Fitting a nanobody to a DUF465 domain

A helical surface rich in polar side chains poses an awkward chemical problem: water already satisfies those groups, so a binder has to replace the hydrogen bonds it displaces while finding enough nonpolar surface to bury. That is the task here, on a bacterial DUF465 domain-containing protein. Every structure and every change in binding described here is computed, not measured.

The target sequence is: MLTPRDHLLTNHEEFRRLAQEHTQYSQRLEVLTQKRYLSEDEKLEEVRLKKLKLRLKDQMESIERQFRQQYGVNVA

The starting nanobody is: QVQLQESGGGLVQPGGSLRLSCAASGSISDFKLLGWYRQPPGKQREWVATINSRGQTLYADSVKGRFAISRDNAKNTVYLQMNDLKPEDTAVYYCNAYSLTYNSWGQGTQVTVSS

Residues are numbered sequentially along each chain, without an antibody numbering scheme. Each mutant is compared with the parent sequence, meaning the best design so far.

We begin with L33F, L58V and L100I together. The binder's Leu33, in CDR1, rests on target Leu9; Leu58, in CDR2, on Leu2 and His7; and Leu100, in CDR3, on Ala19 and Thr23. Versus the parent sequence, this mutant is predicted to bind worse, and it yields no reliable structure. All three side chains remain hydrophobic, so shape may be the trouble, though we cannot say at which position.

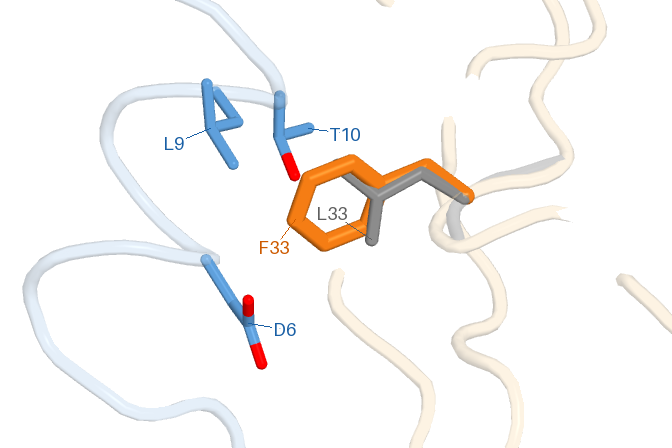
L33F laid onto the parent's pose near target Asp6, Leu9 and Thr10, with the old side chain gray, the new one orange and target residues blue. Here and below, any dashes link polar atoms that lie close in one sampled model; the text counts only contacts that most of the models share.

Next is T101L, in CDR3, where the threonine only grazes target Gln20, Thr23 and Gln27. Honestly, the T101L mutant looks like a wash in the prediction. Leucine skims the same residues, probably burying too little to matter, and we keep threonine.

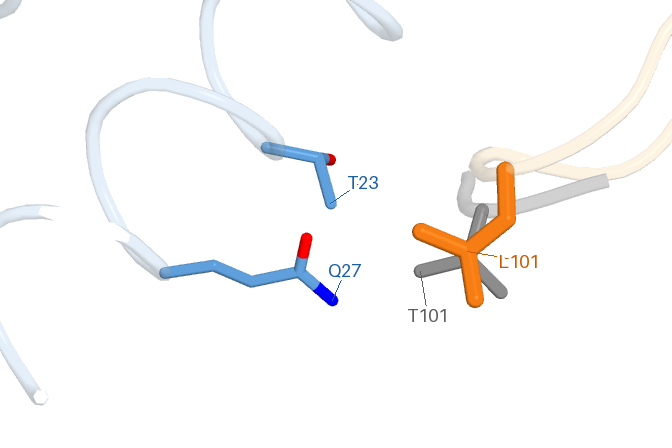
T101L beside target Thr23 and Gln27.

L100P replaces the CDR3 leucine lying against target Ala19 and Thr23. With L100P, the modelled complex holds about as well as before. Proline keeps Thr23 but gives up Ala19. Elsewhere, binder Tyr98 loses its hydrogen bond to the backbone of target Arg16, while binder Leu33 picks up Asp6. These changes may offset each other, and the parent sequence stands.

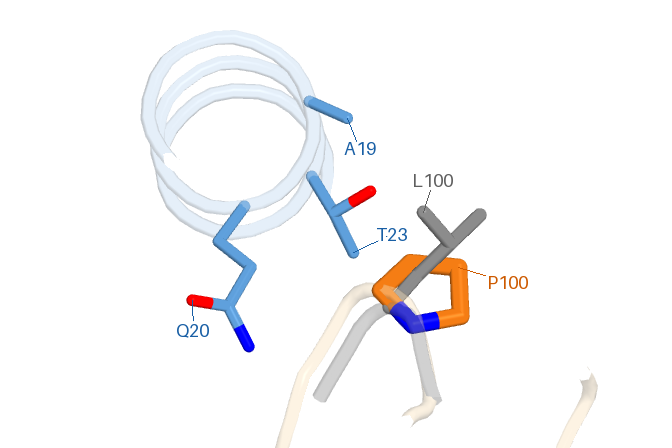
L100P with target Ala19, Gln20 and Thr23.

Now take Y98D. This CDR3 tyrosine lies against target Leu9, Arg16 and Gln20 and makes that hydrogen bond to the Arg16 backbone. Compared with the parent sequence, Y98D is expected to bind worse, and no dependable arrangement emerges. An acid near arginine sounds attractive, but aspartate probably lacks both the reach and the broad ring that this spot uses.

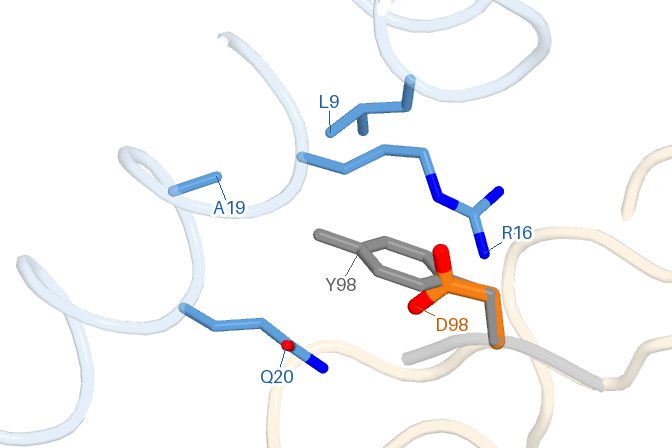
Y98D placed on the parent's pose among target Leu9, Arg16, Ala19 and Gln20.

Further along CDR3 comes N103D, at an asparagine that only brushes target Arg16 and Gln20. Frankly, the N103D mutant looks like a large predicted improvement. The aspartate forms a salt bridge with Arg16, the likely source of the gain. Binder Leu33 now touches target Asp6 and binder Asn52 hydrogen-bonds to it, while binder Tyr37 loses its bond to Arg16 and binder Thr50 leaves Thr10. This becomes the parent sequence.

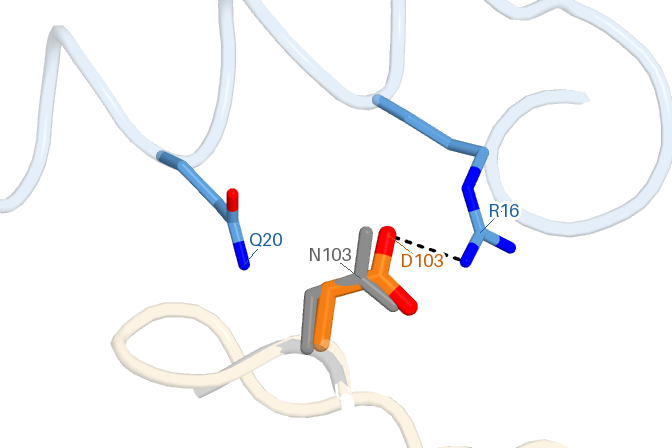
N103D with target Arg16 and Gln20.

We then combine N52I and Y98H. Asn52, in CDR2, touches target Leu2 and bonds to Asp6, while Tyr98 spans Leu9, Arg16 and Gln20. Owing to this pair, the computed complex weakens sharply, and its geometry is uncertain. Isoleucine has no side-chain hydrogen bond to offer, and histidine is shorter and more polar than tyrosine; either could be responsible.

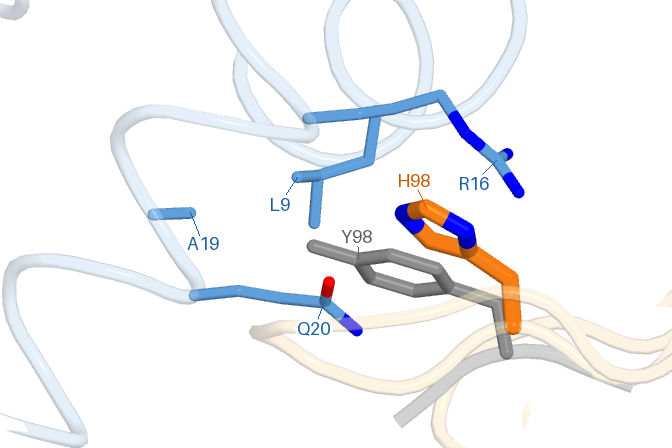
Y98H overlaid on the parent's pose near target Leu9, Arg16, Ala19 and Gln20.

The next mutant carries L33Y, T50S and D103Q. Leu33 contacts target Asp6 and Leu9, Thr50 in CDR2 contacts Leu2, and Asp103 pairs with Arg16. Against the parent sequence, it is predicted to bind far worse, with no trustworthy placement. Neutral glutamine cannot keep the salt bridge, but a bulkier residue at 33 or a smaller one at 50 could also contribute.

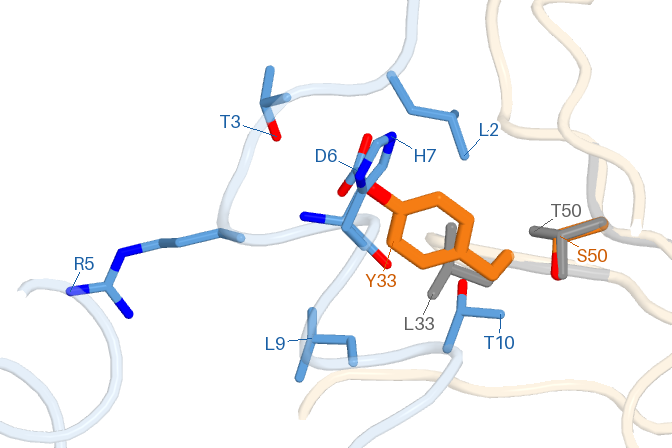
L33Y and T50S superimposed on the parent's pose near target Leu2, Asp6, His7, Leu9 and Thr10.

L58P and L100P put prolines in place of the leucines that cover target Leu2 and His7, and Ala19 and Thr23, respectively. Honestly, this mutant looks like a big step backward in the model, which cannot settle on a pose. Shortening both side chains may loosen the two ends of the interface at once.

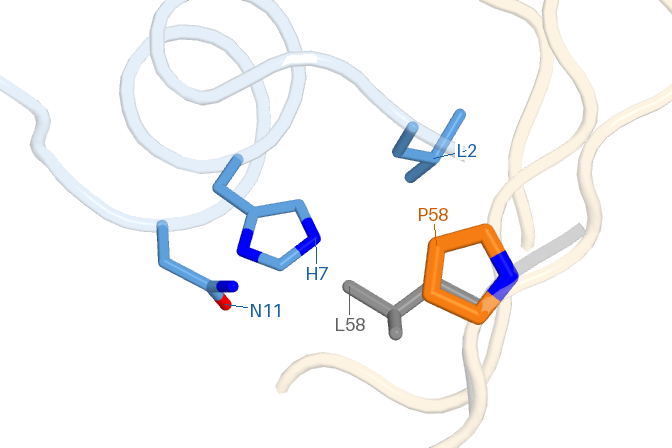
L58P set onto the parent's pose beside target Leu2, His7 and Asn11.

L33I is a subtler substitution, at the CDR1 leucine touching target Asp6 and Leu9. Owing to L33I, the predicted complex weakens. Isoleucine keeps Asp6 but loses Leu9. The two side chains are isomers, so branching closer to the backbone apparently costs a useful hydrophobic contact, and we retain leucine.

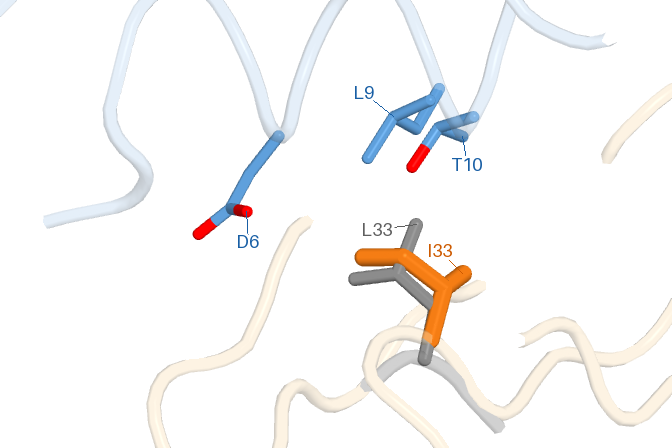
L33I with target Asp6, Leu9 and Thr10.

We return to L100P alone, now alongside Asp103, with Leu100 still on target Ala19 and Thr23. Versus the parent sequence, L100P is computed to bind worse. Proline scarcely reaches Thr23. Binder Tyr37 regains its bond to Arg16, but Tyr98 loses its bond to the Arg16 backbone, and the backbone of binder Tyr102 loses one to Gln20. The thinner contact and that additional loss may explain why a previously neutral substitution now costs something.

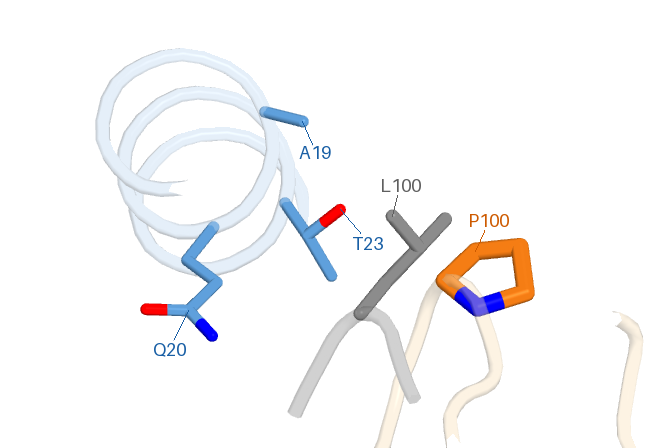
L100P near target Ala19, Gln20 and Thr23.

Now consider L58Y with Y98R, replacing the leucine on target Leu2 and His7 and the tyrosine on Leu9, Arg16 and Gln20. Candidly, this mutant looks like a major predicted setback, and no convincing complex forms. Arginine would bring a positive charge up to target Arg16, a plausible penalty, although the larger ring at 58 may not fit either.

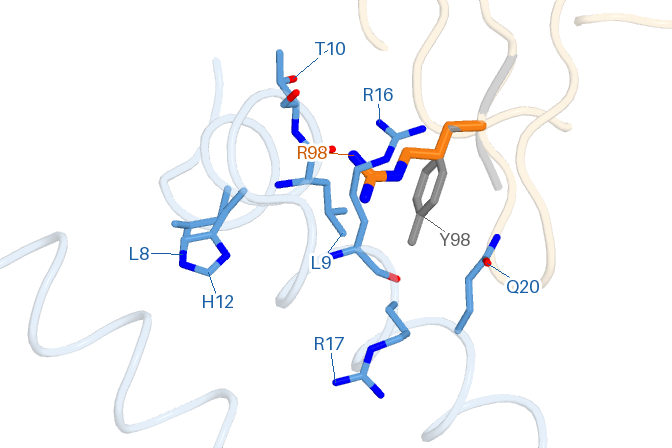
Y98R laid onto the parent's pose near target Leu9, His12, Arg16 and Gln20.

Y98R appears again with L33Q and L100R, changing the side chains that together cover target Asp6, Leu9, Arg16, Ala19, Gln20 and Thr23. With these substitutions, the modelled complex weakens greatly and has no well-defined pose. Exchanging so much nonpolar surface for polar and charged groups probably makes burial costly, but we cannot apportion the effect.

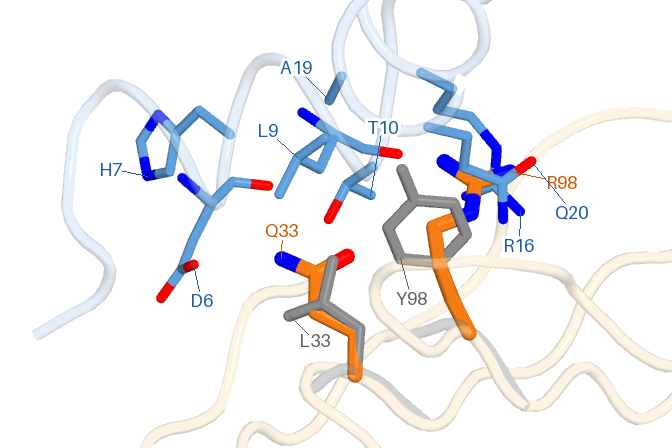
Y98R and L33Q overlaid on the parent's pose near target Asp6, Leu9, Arg16 and Gln20.

Next come D30S, L58P and D103N. Asp30, in CDR1, has no consistent contact with the target, Leu58 lies on Leu2 and His7, and Asp103 holds the salt bridge to Arg16. Relative to the parent sequence, this mutant is predicted to bind far better, and we carry all three substitutions forward.

The nanobody shifts on the target. Ser30 still makes no lasting contact, but Pro58 sits on Thr10, and Asn103 nestles against Gln20, Thr23 and Gln24, hydrogen-bonding to Gln24 and, through its backbone, to Gln27. Binder Leu33 gains Arg16 and leaves Asp6, binder Tyr37 trades the Thr10 backbone for Gln20, binder Trp47 gains Glu13, and binder Lys32 leaves Leu9. The new polar network plausibly outweighs the lost salt bridge. No single substitution earns the credit, though: the starting design also has Asn103, and L58P appeared earlier in a mutant that fared badly.

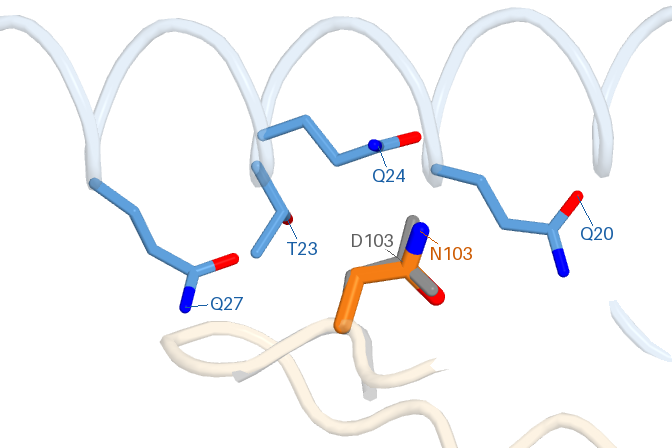
D103N with target Gln20, Thr23, Gln24 and Gln27, the old binder laid onto the new pose.

L34M changes a CDR1 leucine that has no persistent contact with the target. Honestly, the L34M mutant looks like a computed tie. Methionine stays out of the interface too, which probably explains the indifference, and leucine remains.

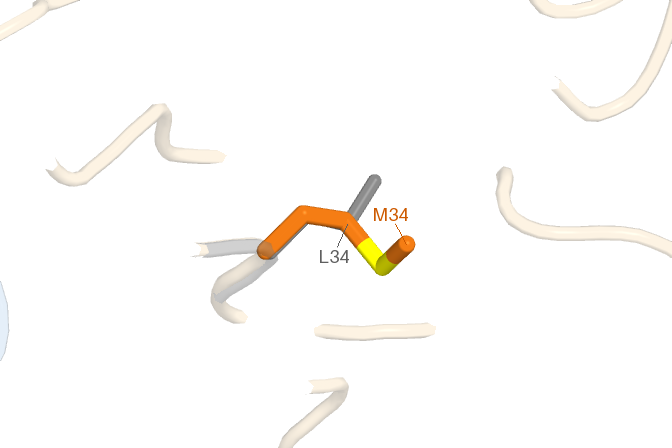
L34M, with no target residue close enough to be drawn.

N103T alters the asparagine that meets target Gln20, Thr23, Gln24 and Gln27. Owing to N103T, the predicted complex weakens substantially. Threonine keeps the backbone bond to Gln27 and still touches Thr23 and Gln24, but hydrogen-bonds to Gln20 instead of Gln24. Binder Asn52 also loses its packing on Thr10, and binder Tyr102 on Gln27. The shorter, branched side chain may be unable to hold the same alignment, so we keep asparagine.

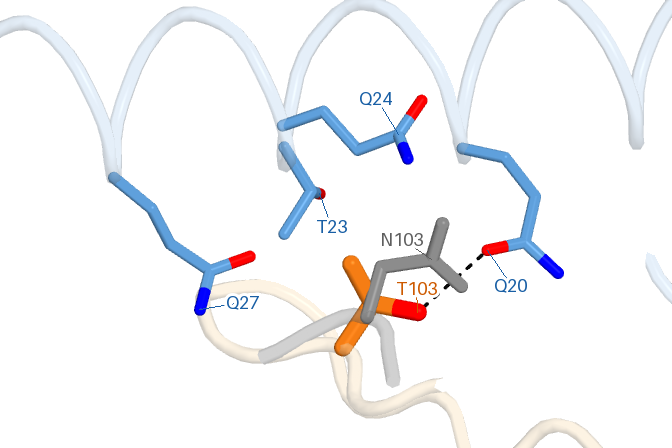
N103T among target Gln20, Thr23, Gln24 and Gln27.

Now L100P is paired with Y102W in CDR3. In this pose, Leu100 bonds through its backbone to target Thr23, and Tyr102 leans on Gln27. Versus the parent sequence, the pair is expected to bind better, and it becomes the new parent. Proline keeps the Thr23 bond, presumably through its carbonyl, and tryptophan lies on Gln27. Binder Asn103 no longer packs against Gln24 but still hydrogen-bonds to it. A broader ring or a stiffer loop could help; the contacts do not distinguish them.

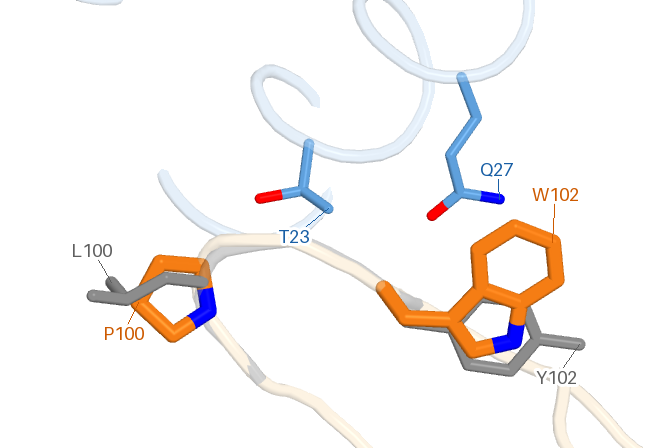
Y102W and L100P beside target Thr23 and Gln27.

T50Y replaces the CDR2 threonine, which now makes only glancing contact with target Arg16. Frankly, the T50Y mutant looks like a large step backward in the prediction, and no credible pose results. A lightly touching residue need not have space around it, and the ring probably crowds the interface.

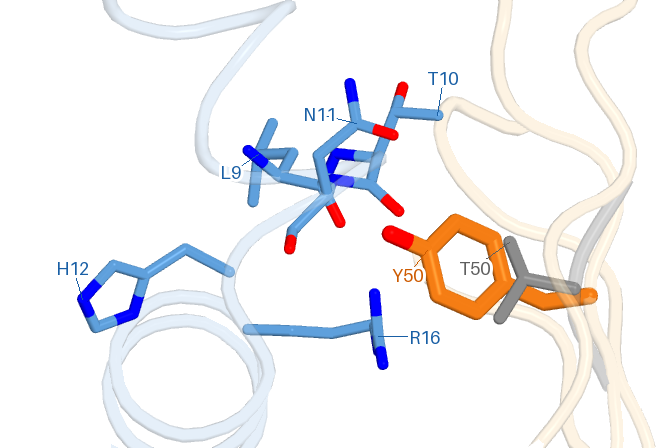
T50Y placed on the parent's pose near target Leu9, Thr10, Asn11, His12 and Arg16.

The best design overall therefore differs from the start by D30S, L58P, L100P and Y102W. Its interface is modelled with confidence, and it is predicted to bind far better than the starting nanobody.

Its sequence is: QVQLQESGGGLVQPGGSLRLSCAASGSISSFKLLGWYRQPPGKQREWVATINSRGQTPYADSVKGRFAISRDNAKNTVYLQMNDLKPEDTAVYYCNAYSPTWNSWGQGTQVTVSS

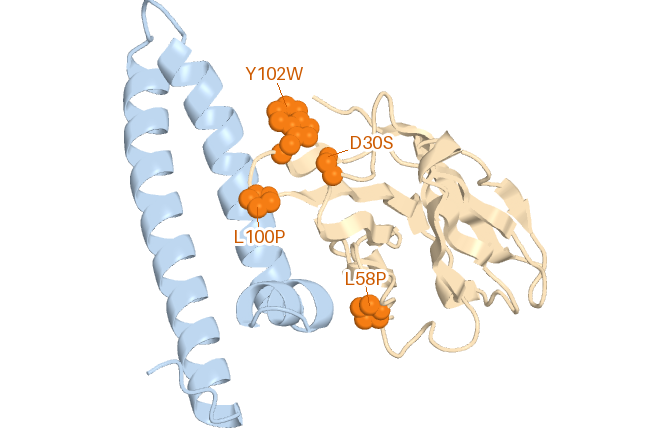
The whole final complex, with the target pale blue, the binder pale orange and side chains that differ from the start shown as orange spheres.

So what does this target want? The predictions favor a nonpolar center, with binder Leu33 on target Leu9 and Arg16, Tyr98 on Leu9, Ala19 and Gln20, and framework Trp47 on Glu13 and Arg16. Around it they favor well-placed polar groups: binder Tyr37 and Asn96 bond to Gln20, and Asn103 to Gln24 and Gln27. Toward the target's N-terminus, binder Lys32 pairs with Asp6, Asn52 bonds to Thr10, and Arg54 meets Met1 and Leu2, although positions 32 and 54 were never varied. A compact residue at 58 on Thr10, a backbone bond from 100 to Thr23 and an aromatic ring at 102 on Gln27 complete the fit.

The predictions argue against replacing Tyr98, early branching at 33, bulk at 50 and threonine at 103. They also favor judging each substitution within its pose: aspartate at 103 helps in the earlier arrangement, while the two prolines that fare badly together there both belong to the best design.